# Shaping a nanobody against an EthD domain-containing protein

The surface covered by this nanobody, on an EthD domain-containing protein from Nocardioides, was largely hydrophobic. Helices supplied phenylalanines and valines alongside small glycines and alanines, neighboring strands added more aromatic rings, and acidic side chains lay among them.

Target sequence: MFTVTFVLHEKSGSDRSEALQYWRTTHADVVRRVPGVAHYVQQHALGAPEGEPPFLGVASLSFADEAAFGVAAGSEEFAAAVADVANFADADRLPTAFTEDVVIVG

Starting nanobody: EVQLVESGGGQVETGGSLRLSCQASGSTFKILLMAWFRQRPGKEREFVATIFGIGFLTTYGSSVKGRFTISRDNAKSTVYLQMNSLKPEDTAVYYCYALGGRSRSWGQGTQVTVSS

Modelled complex:
Amino acid sequence: MFTVTFVLHEKSGSDRSEALQYWRTTHADVVRRVPGVAHYVQQHALGAPEGEPPFLGVASLSFADEAAFGVAAGSEEFAAAVADVANFADADRLPTAFTEDVVIVG
Amino acid sequence: EVQLVESGGGQVETGGSLRLSCQASGSTFKILLMAWFRQRPGKEREFVATIFGIGFLTTYGSSVKGRFTISRDNAKSTVYLQMNSLKPEDTAVYYCYALGGRSRSWGQGTQVTVSS
């Protein structure tokens, strides 16, 4: 599996509950159209030990291999998904990495 | 908005090499990835290579892996495609692509012709 992971941050002045609802519903539908996605997970930040959570949440999209990701990355659907982030999260703060799941306890 | 300008295309014999360049300008902040695509005669546009973030993570289409290398010079806002061991099947218009947080951009394309 080849995974791209995004850390999403709250927009200044936005309602967190509304952002999470949009992400779970409208944005999820946008991501469903991306070709070749084998696995898509949203991790919603529910709180933090102190103060506000440091991020809105984390999204992971997994593909069968690097080539499958490359095809998706150039698709209109992937571009639309990335552009849609601005509707519920801070598009200027979108740290991104390729990640690998190392399952210790299943 | 990011503007992309490709260069380095041309004519080369089978087995030869070319290096394509793509210079990004405009509002280049927060480019997530840059990529090369190509359109072969009579075919749909297809994926060639991507370079992600600041350049350490790259992916390739199966038909070019091992022959093509994508790289990035962040100081010049330029992405390169080193194309080695070229085949007639690599004849195409090569397009540079950039994806940022708010928009995507395509270059105008540069012709690569590989003769027998």

All structures and effects on binding described here were predicted by computation, and none was measured. Residues are numbered sequentially along each chain, without an antibody numbering scheme. Each design was made from, and compared with, the best one so far, called the reference.

## 1. F52Y

The binder's Phe52, in CDR2, lay against the target's Val4, Phe69, Thr96 and Phe98. The swap F52Y added a hydroxyl to its ring.

Predicted binding was reduced, and the starting nanobody remained the reference. The variant could not be placed reliably on the target. One possible reason is that the hydroxyl entered a mostly nonpolar patch, where it would shed water without finding a good hydrogen-bond partner.

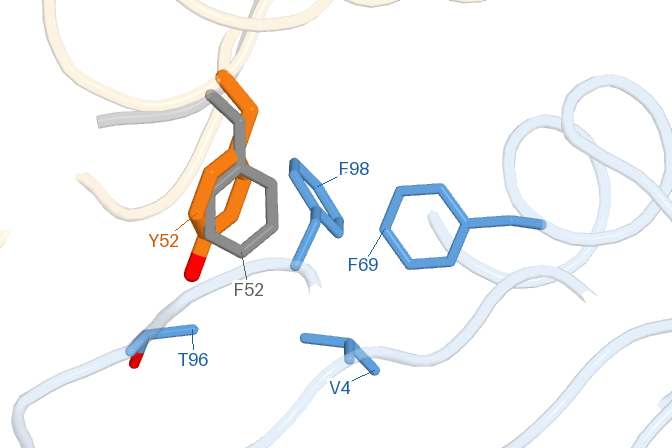
The F52Y swap, with the old side chain in gray, the new one in orange, and the target's Val4, Phe69, Thr96 and Phe98 in blue. Each close-up shows one of several predicted models, with close polar atoms joined by dashes; some don't hold up in repeat predictions, and the text doesn't count them.

## 2. T50S, L99M and R102K

In CDR2, the binder's Thr50 grazed the target's Phe69 and Gly70. In CDR3, Leu99 rested on the target's Phe78, Ala79 and Val82, while Arg102 brushed its Ala83, Ala86 and Asp92. Each was exchanged for a chemical relative.

The modelled interaction became much weaker, and the swaps were dropped. No dependable arrangement of the complex emerged. Leu99 had the closest packing to lose, which makes its replacement a suspect, but the effects could not be separated.

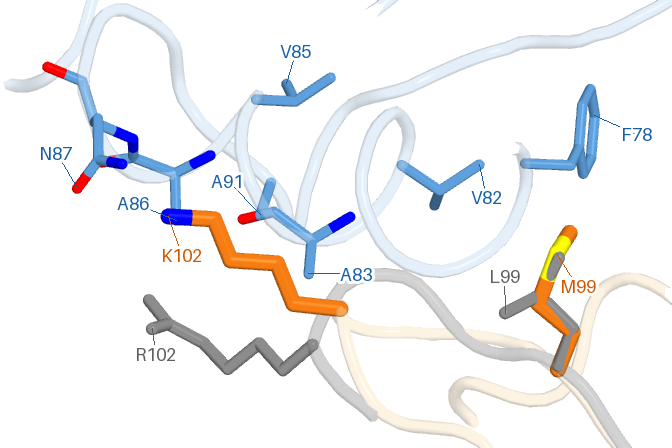
L99M and R102K, laid onto the earlier design's pose, with target residues including Phe78, Val82, Ala83 and Ala86.

## 3. F52M and G101R

This design put flexible methionine in place of the binder's Phe52, the ring beside the target's Val4, Phe69, Thr96 and Phe98. Arginine replaced CDR3's Gly101, which skimmed the target's Val82, Ala83 and Ala91.

The calculation favored the pair, and the design became the reference. Met52 kept the target's Thr96 and Phe98, Arg101 made light contacts extending to the target's Leu94, and the binder's Tyr97 gained packing against the target's Ala73. Methionine may have let the nanobody settle differently, although either swap could have produced the gain.

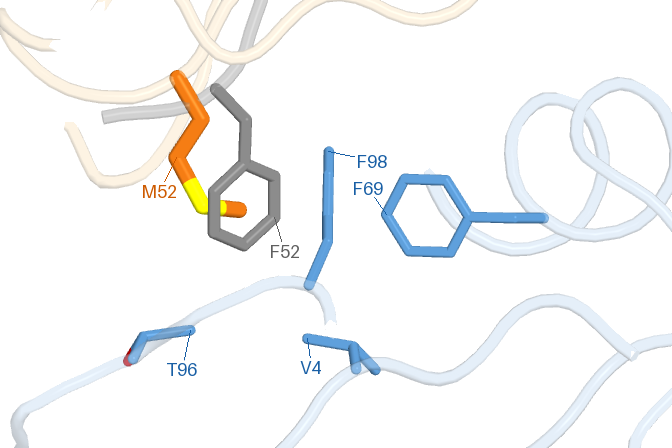
F52M beside the target's Val4, Phe69, Thr96 and Phe98.

## 4. L57Y

Leu57, in the binder's CDR2, leaned on Phe98 in a target strand. L57Y replaced its branched aliphatic side chain with a longer aromatic one.

Predicted binding improved, and Tyr57 joined Met52 and Arg101 in the new reference. The tyrosine held on to the target's Phe98 and also reached its Phe2. A broad ring probably covered these neighboring phenylalanines better than leucine could.

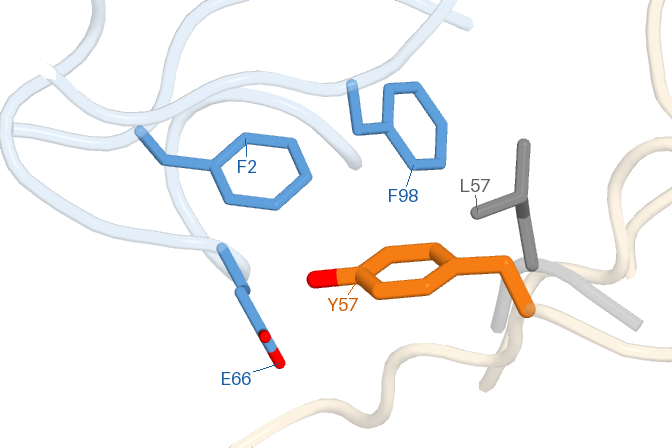
L57Y with the target's Phe2, Glu66 and Phe98.

## 5. K30V, L32Q and R104Q

In the reference, CDR1's Lys30 lightly touched the target's Asp92, and Leu32 of the same loop grazed the target's Val82 and Thr96. CDR3's Arg104 formed a salt bridge with the target's Glu76, hydrogen-bonded to its Gly74 backbone and lay against its Ala79. The swaps removed both positive charges and made position 32 polar.

Together they were predicted to be very harmful and were discarded. The complex was too uncertain to inspect. Loss of the salt bridge is a plausible cause, though the CDR1 swaps may have contributed.

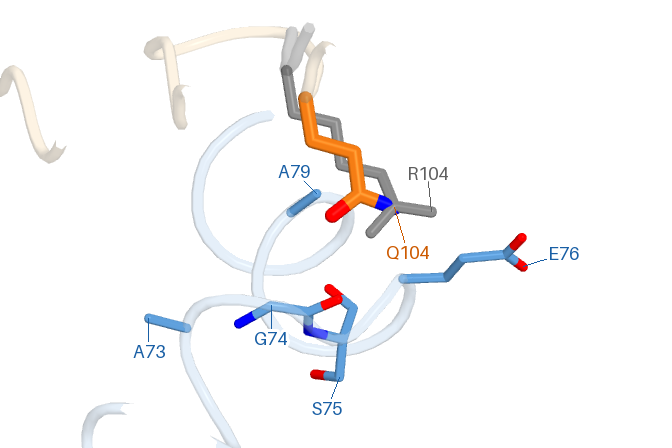
R104Q near the target's Gly74, Glu76 and Ala79.

## 6. R104E

Here the binder's Arg104 changed alone. R104E reversed the charge of the side chain that paired with the target's Glu76 and bonded to its Gly74 backbone.

Predicted binding fell sharply, so arginine stayed. Glu104 retained only the packing against the target's Ala79. Glutamate normally cannot donate a hydrogen bond to a backbone carbonyl, and it would repel a nearby acid, so the swap probably both removed an attraction and introduced a penalty.

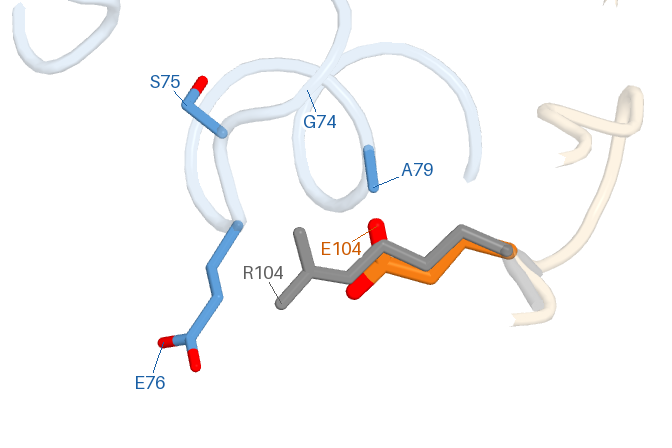
R104E with the target's Gly74, Ser75, Glu76 and Ala79.

## 7. G100M

Gly100, in the binder's CDR3, made only glancing contact with the target's Val82. G100M gave it a long hydrophobic side chain.

The modelled interaction got weaker, and the reference stood. Met100 still only grazed Val82. The binder's Arg101 gained a backbone-to-backbone hydrogen bond with the target's Ala83, but CDR1's Leu33 lost its packing against the target's Phe69. Glycine may have allowed a loop shape that a larger residue disturbed.

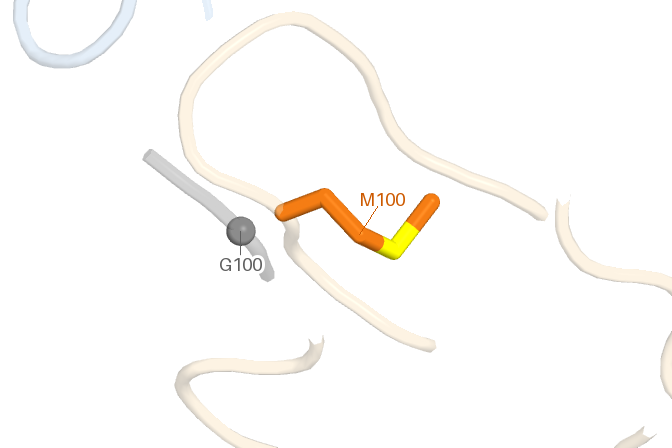
G100M, with no target residue close enough to be drawn.

## 8. T59F

The binder's Thr59, in CDR2, sat against the target's Phe2 and Glu66. T59F exchanged this small polar residue for an aromatic ring.

Predicted binding was essentially unchanged, and the reference kept threonine. Phe59 preserved the old contacts and added the target's Phe69 and Phe98, while the binder's framework residue Phe47 lost its packing against the target's Ala67. Gain and loss may have cancelled: touching more of a target does not by itself improve a design.

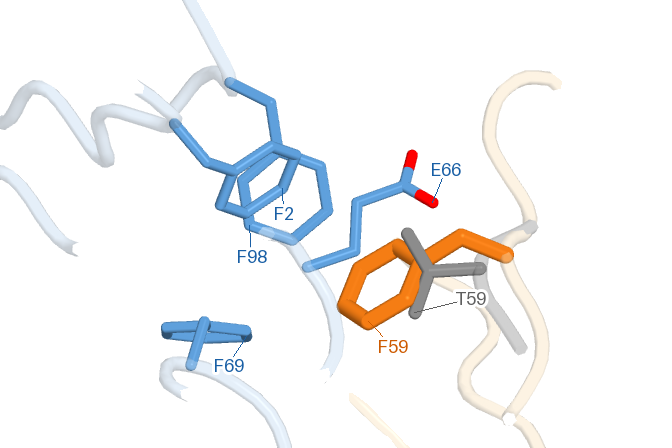
T59F among the target's Phe2, Glu66, Phe69 and Phe98.

## 9. Y57F, G100L and R101K

These swaps took the hydroxyl from the binder's Tyr57, which lay on the target's Phe2 and Phe98, and altered CDR3. There Gly100 skimmed the target's Val82, and Arg101 rested on the target's Leu94.

The calculation disfavored the combination, and it was set aside. Phe57 kept the same partners, and Lys101 gained a salt bridge to the target's Asp92 and a hydrogen bond to its Ala91 backbone. Leu100 added no packing, however, and the binder's Leu33 again came away from the target's Phe69. The resemblance to G100M suggests that filling position 100 outweighed the new polar contacts.

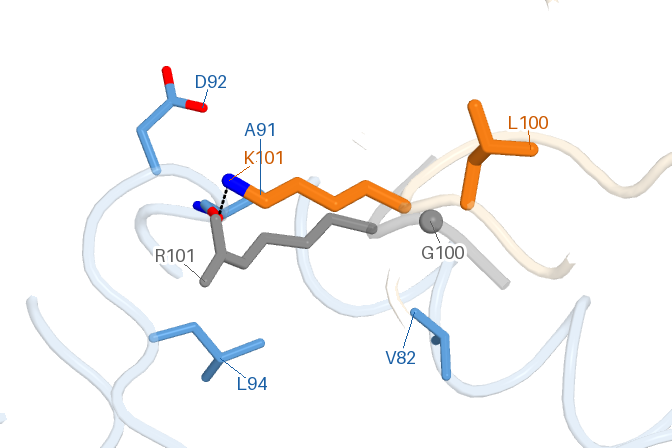
R101K and G100L with the target's Val82, Ala91, Asp92 and Leu94.

## 10. L33V, Y97F and R102Q

The binder's Leu33 lay against the target's Phe69, and its Arg102 formed a salt bridge with the target's Asp92. Tyr97, in CDR3, covered the target's Ala73 and Gly74 and hydrogen-bonded to the Ala73 backbone. The swaps shortened the leucine, removed the positive charge and deleted the tyrosine hydroxyl.

Predicted binding was greatly reduced, and none was kept. Although no trustworthy placement was found, each swap could have removed a specific interaction, so the blame may be shared.

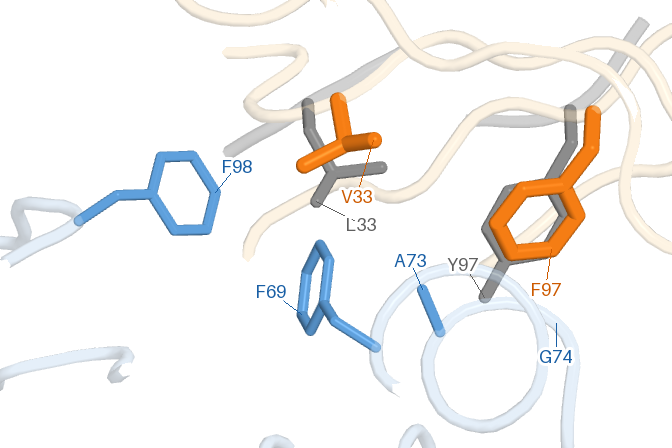
Y97F and L33V beside the target's Phe69, Ala73, Gly74 and Phe98.

## 11. L32A, L33I and Y97F

Y97F, facing the target's Ala73 and Gly74, now came with different CDR1 swaps. Alanine replaced the binder's Leu32, which brushed the target's Val82 and Thr96, and isoleucine replaced Leu33, next to the target's Phe69.

This design was strongly disfavored by the calculation, leaving the reference in place. Its binding geometry was unresolved. The missing tyrosine hydroxyl could explain both this result and the previous one, but both designs also put a beta-branched residue at position 33.

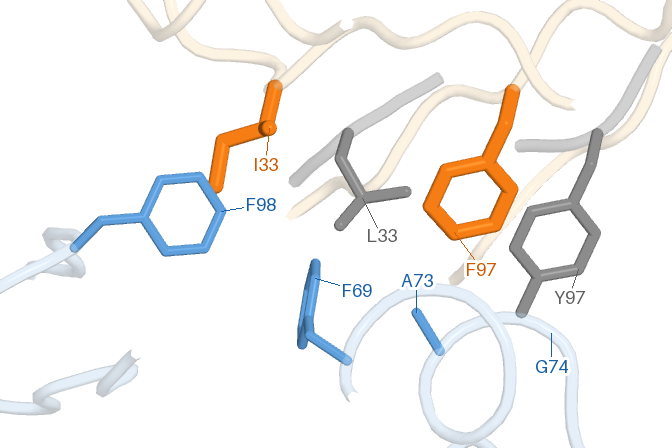
Y97F and L33I with the target's Phe69, Ala73, Gly74 and Phe98.

## 12. L99I

The binder's Leu99 nestled against Phe78 and Ala79 on a target helix. L99I preserved size and hydrophobicity while moving the side chain's branch closer to the backbone.

The swap was predicted to be harmful, and leucine was retained. Ile99 touched the same residues, so the contacts did not explain the difference. The site may be sensitive to the exact shape of the side chain.

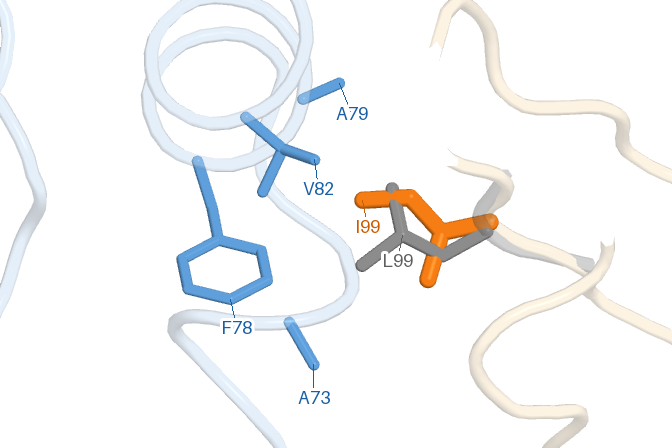
L99I near the target's Ala73, Phe78, Ala79 and Val82.

## 13. M52F, Y57V and G100R

The binder's Met52, on the target's Thr96 and Phe98, reverted to phenylalanine. Its Tyr57, on the target's Phe2 and Phe98, shrank to valine, and its Gly100, near the target's Val82, became arginine.

A far weaker modelled interaction ruled the design out. Phe52 met the target's Phe69 and Phe98, Val57 kept the tyrosine's partners, and Arg100 merely grazed the target's Val82. The binder's Leu33, Phe47 and Tyr97 lost packing against the target's Phe69, Ala67 and Ala73, respectively. Such scattered losses suggest a shift across the interface.

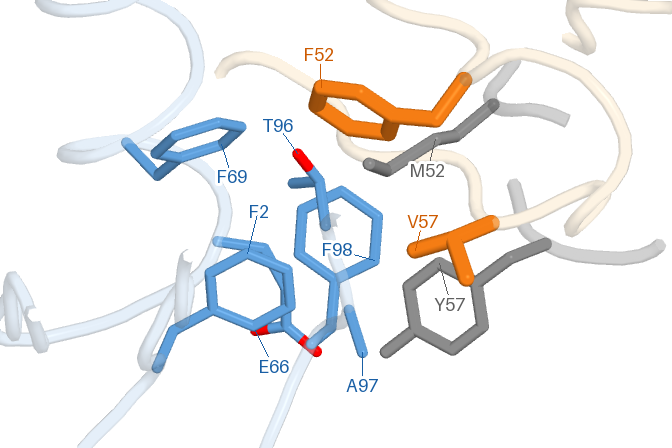
M52F and Y57V with target residues including Phe2, Phe69, Thr96 and Phe98.

## 14. Y97V and L99T

Smaller, beta-branched residues replaced the binder's Tyr97, which engaged the target's Ala73 and Gly74, and its Leu99, which met the target's Phe78 and Ala79.

Predicted binding dropped steeply, and the reference was unchanged. No reliable model of the complex resulted. Valine cannot reproduce tyrosine's side-chain hydrogen bond, and threonine offers less nonpolar surface than leucine, so CDR3 probably fitted the helical surface less well.

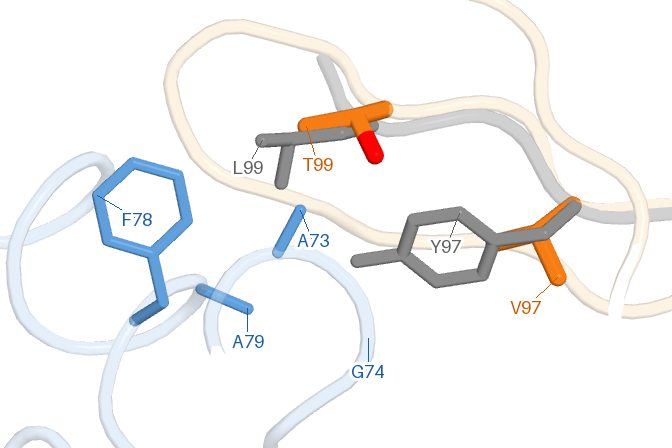
Y97V and L99T, laid onto the earlier design's pose, with the target's Ala73, Gly74, Phe78 and Ala79.

## 15. Y97R and G100S

Arginine took the place of the binder's Tyr97 over the target's Ala73 and Gly74. Serine replaced the binder's Gly100, which lightly touched the target's Val82.

The calculation strongly disfavored the pair, and neither was carried forward. The new contacts could not be established. Arginine can donate hydrogen bonds, but its flexible, charged chain may be a poor substitute for a ring lying over small residues. Losing the glycine could have added to the cost.

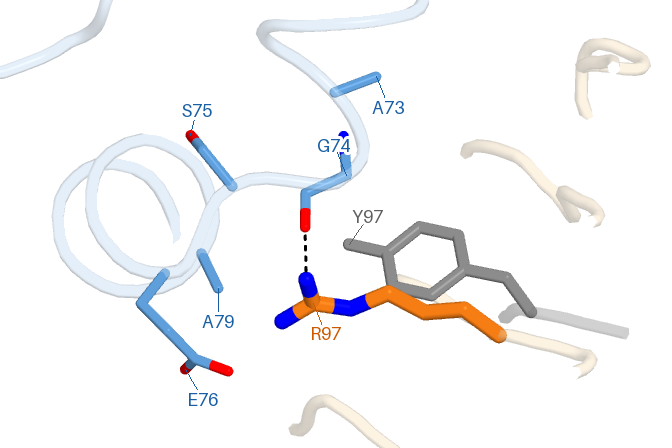
Y97R near the target's Ala73, Gly74, Ser75, Glu76 and Ala79.

## 16. L32P and R101Y

The binder's Leu32, in slight contact with the target's Val82 and Thr96, became proline. Its Arg101, which lay along the target's Leu94, became tyrosine.

The modelled interaction weakened greatly, and the design was dropped. Tyr101 still rested on the target's Leu94, whereas Pro32 had no consistent contact with the target. Proline restricts the backbone and may have distorted CDR1, though the swap at 101 cannot be cleared.

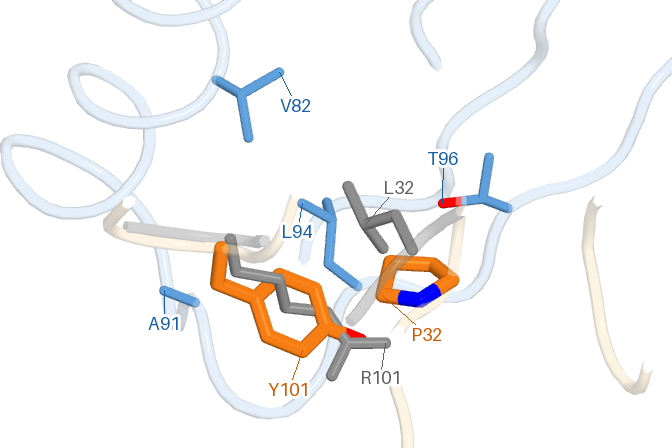
R101Y and L32P with the target's Val82, Ala91, Leu94 and Thr96.

## 17. Y97V

This swap changed the binder's Tyr97 alone, removing the ring that covered the target's Ala73 and Gly74 along with its hydrogen-bonding hydroxyl.

Y97V was predicted to be very harmful, so tyrosine stayed. The nanobody could not be positioned with any certainty. This swap was therefore enough for a large predicted loss without the L99T that accompanied it in design 14, although it did not distinguish the ring's contribution from the hydroxyl's.

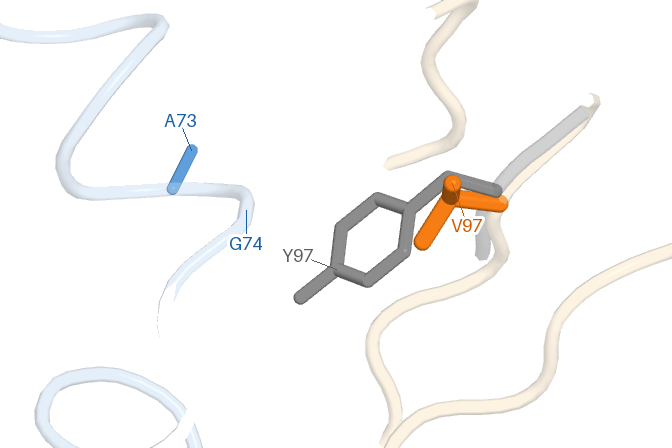
Y97V beside the target's Ala73 and Gly74.

## 18. L32I, R101G and R102S

Isoleucine replaced the binder's Leu32, which skimmed the target's Val82 and Thr96. In CDR3, Arg101, against the target's Leu94, returned to glycine, and Arg102, paired with the target's Asp92, became serine.

Predicted binding was much reduced, and the reference held. Only faint contacts remained at these positions, with the target's Val82 and Ala83. The lost salt bridge to Asp92 is a likely contributor, alongside the lost packing against Leu94.

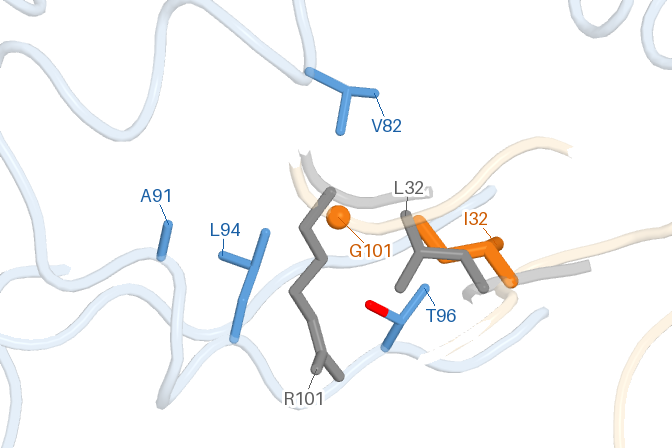
R101G and L32I with the target's Val82, Ala91, Leu94 and Thr96.

## 19. K30T, T59F and R101T

Threonine replaced both the binder's Lys30, which brushed the target's Asp92, and its Arg101, which rested on the target's Leu94. T59F again put a ring where threonine met the target's Phe2 and Glu66.

The modelled interaction got stronger, and this design became the reference. Phe59 added the target's Phe69 and Phe98, and the binder's Phe47 lost the target's Ala67, as in design 8. Thr30 had no lasting contact, while Thr101 grazed the target's Val82, Ala83, Ala91 and Leu94. Because T59F alone had been neutral, the gain apparently required one or both threonines, perhaps together with the ring. The contacts did not show why.

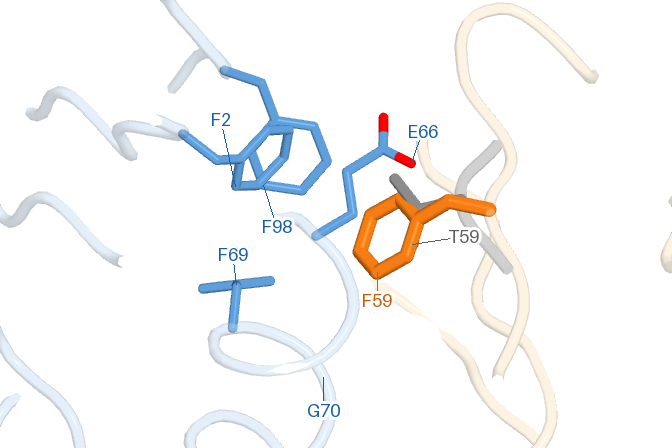
T59F with the target's Phe2, Glu66, Phe69, Gly70 and Phe98.

## What this target wants from a binder

Design 19 was the best overall, with predicted binding far better than that of the starting nanobody. It carried K30T, F52M, L57Y, T59F and G101T.

Final sequence: EVQLVESGGGQVETGGSLRLSCQASGSTFTILLMAWFRQRPGKEREFVATIMGIGFYTFYGSSVKGRFTISRDNAKSTVYLQMNSLKPEDTAVYYCYALGTRSRSWGQGTQVTVSS

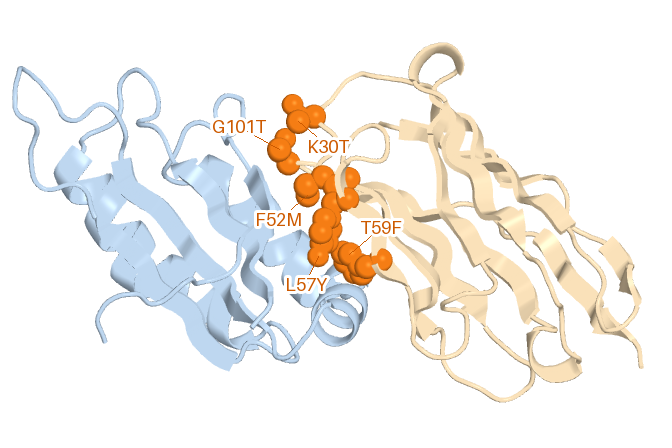
The whole final complex, with the target in pale blue, the binder in pale orange and the side chains that differ from the start as orange spheres.

Against the target's Phe2, Phe69 and Phe98, the predictions favored hydrophobic cover from CDR2. Tyrosine at binder position 57 was the only improvement traced to a single swap, and in the final complex it also hydrogen-bonded to the target's Glu66. The binder's Met52 and Phe59 were favored as parts of combinations, while its Leu33, Phe37 and Phe47 lay against the target's Phe69, Gly74 and Gly70, respectively.

Along the helical surface, the predictions favored keeping the binder's tyrosine at 97 over the target's Ala73 and Gly74, leucine at 99 against the target's Phe78 and Ala79, glycine at 100, and arginine at 104 opposite the target's Glu76. Each preference had support from a single swap. The case for the binder's Arg102, paired with the target's Asp92, and for its leucines at 32 and 33 rested only on combined swaps. Binder positions 30 and 101 did not need a positive charge.

The calculations argued against tyrosine at binder position 52, replacement of the tyrosine at 97, beta-branching at 99, bulk at 100 and a negative charge at 104.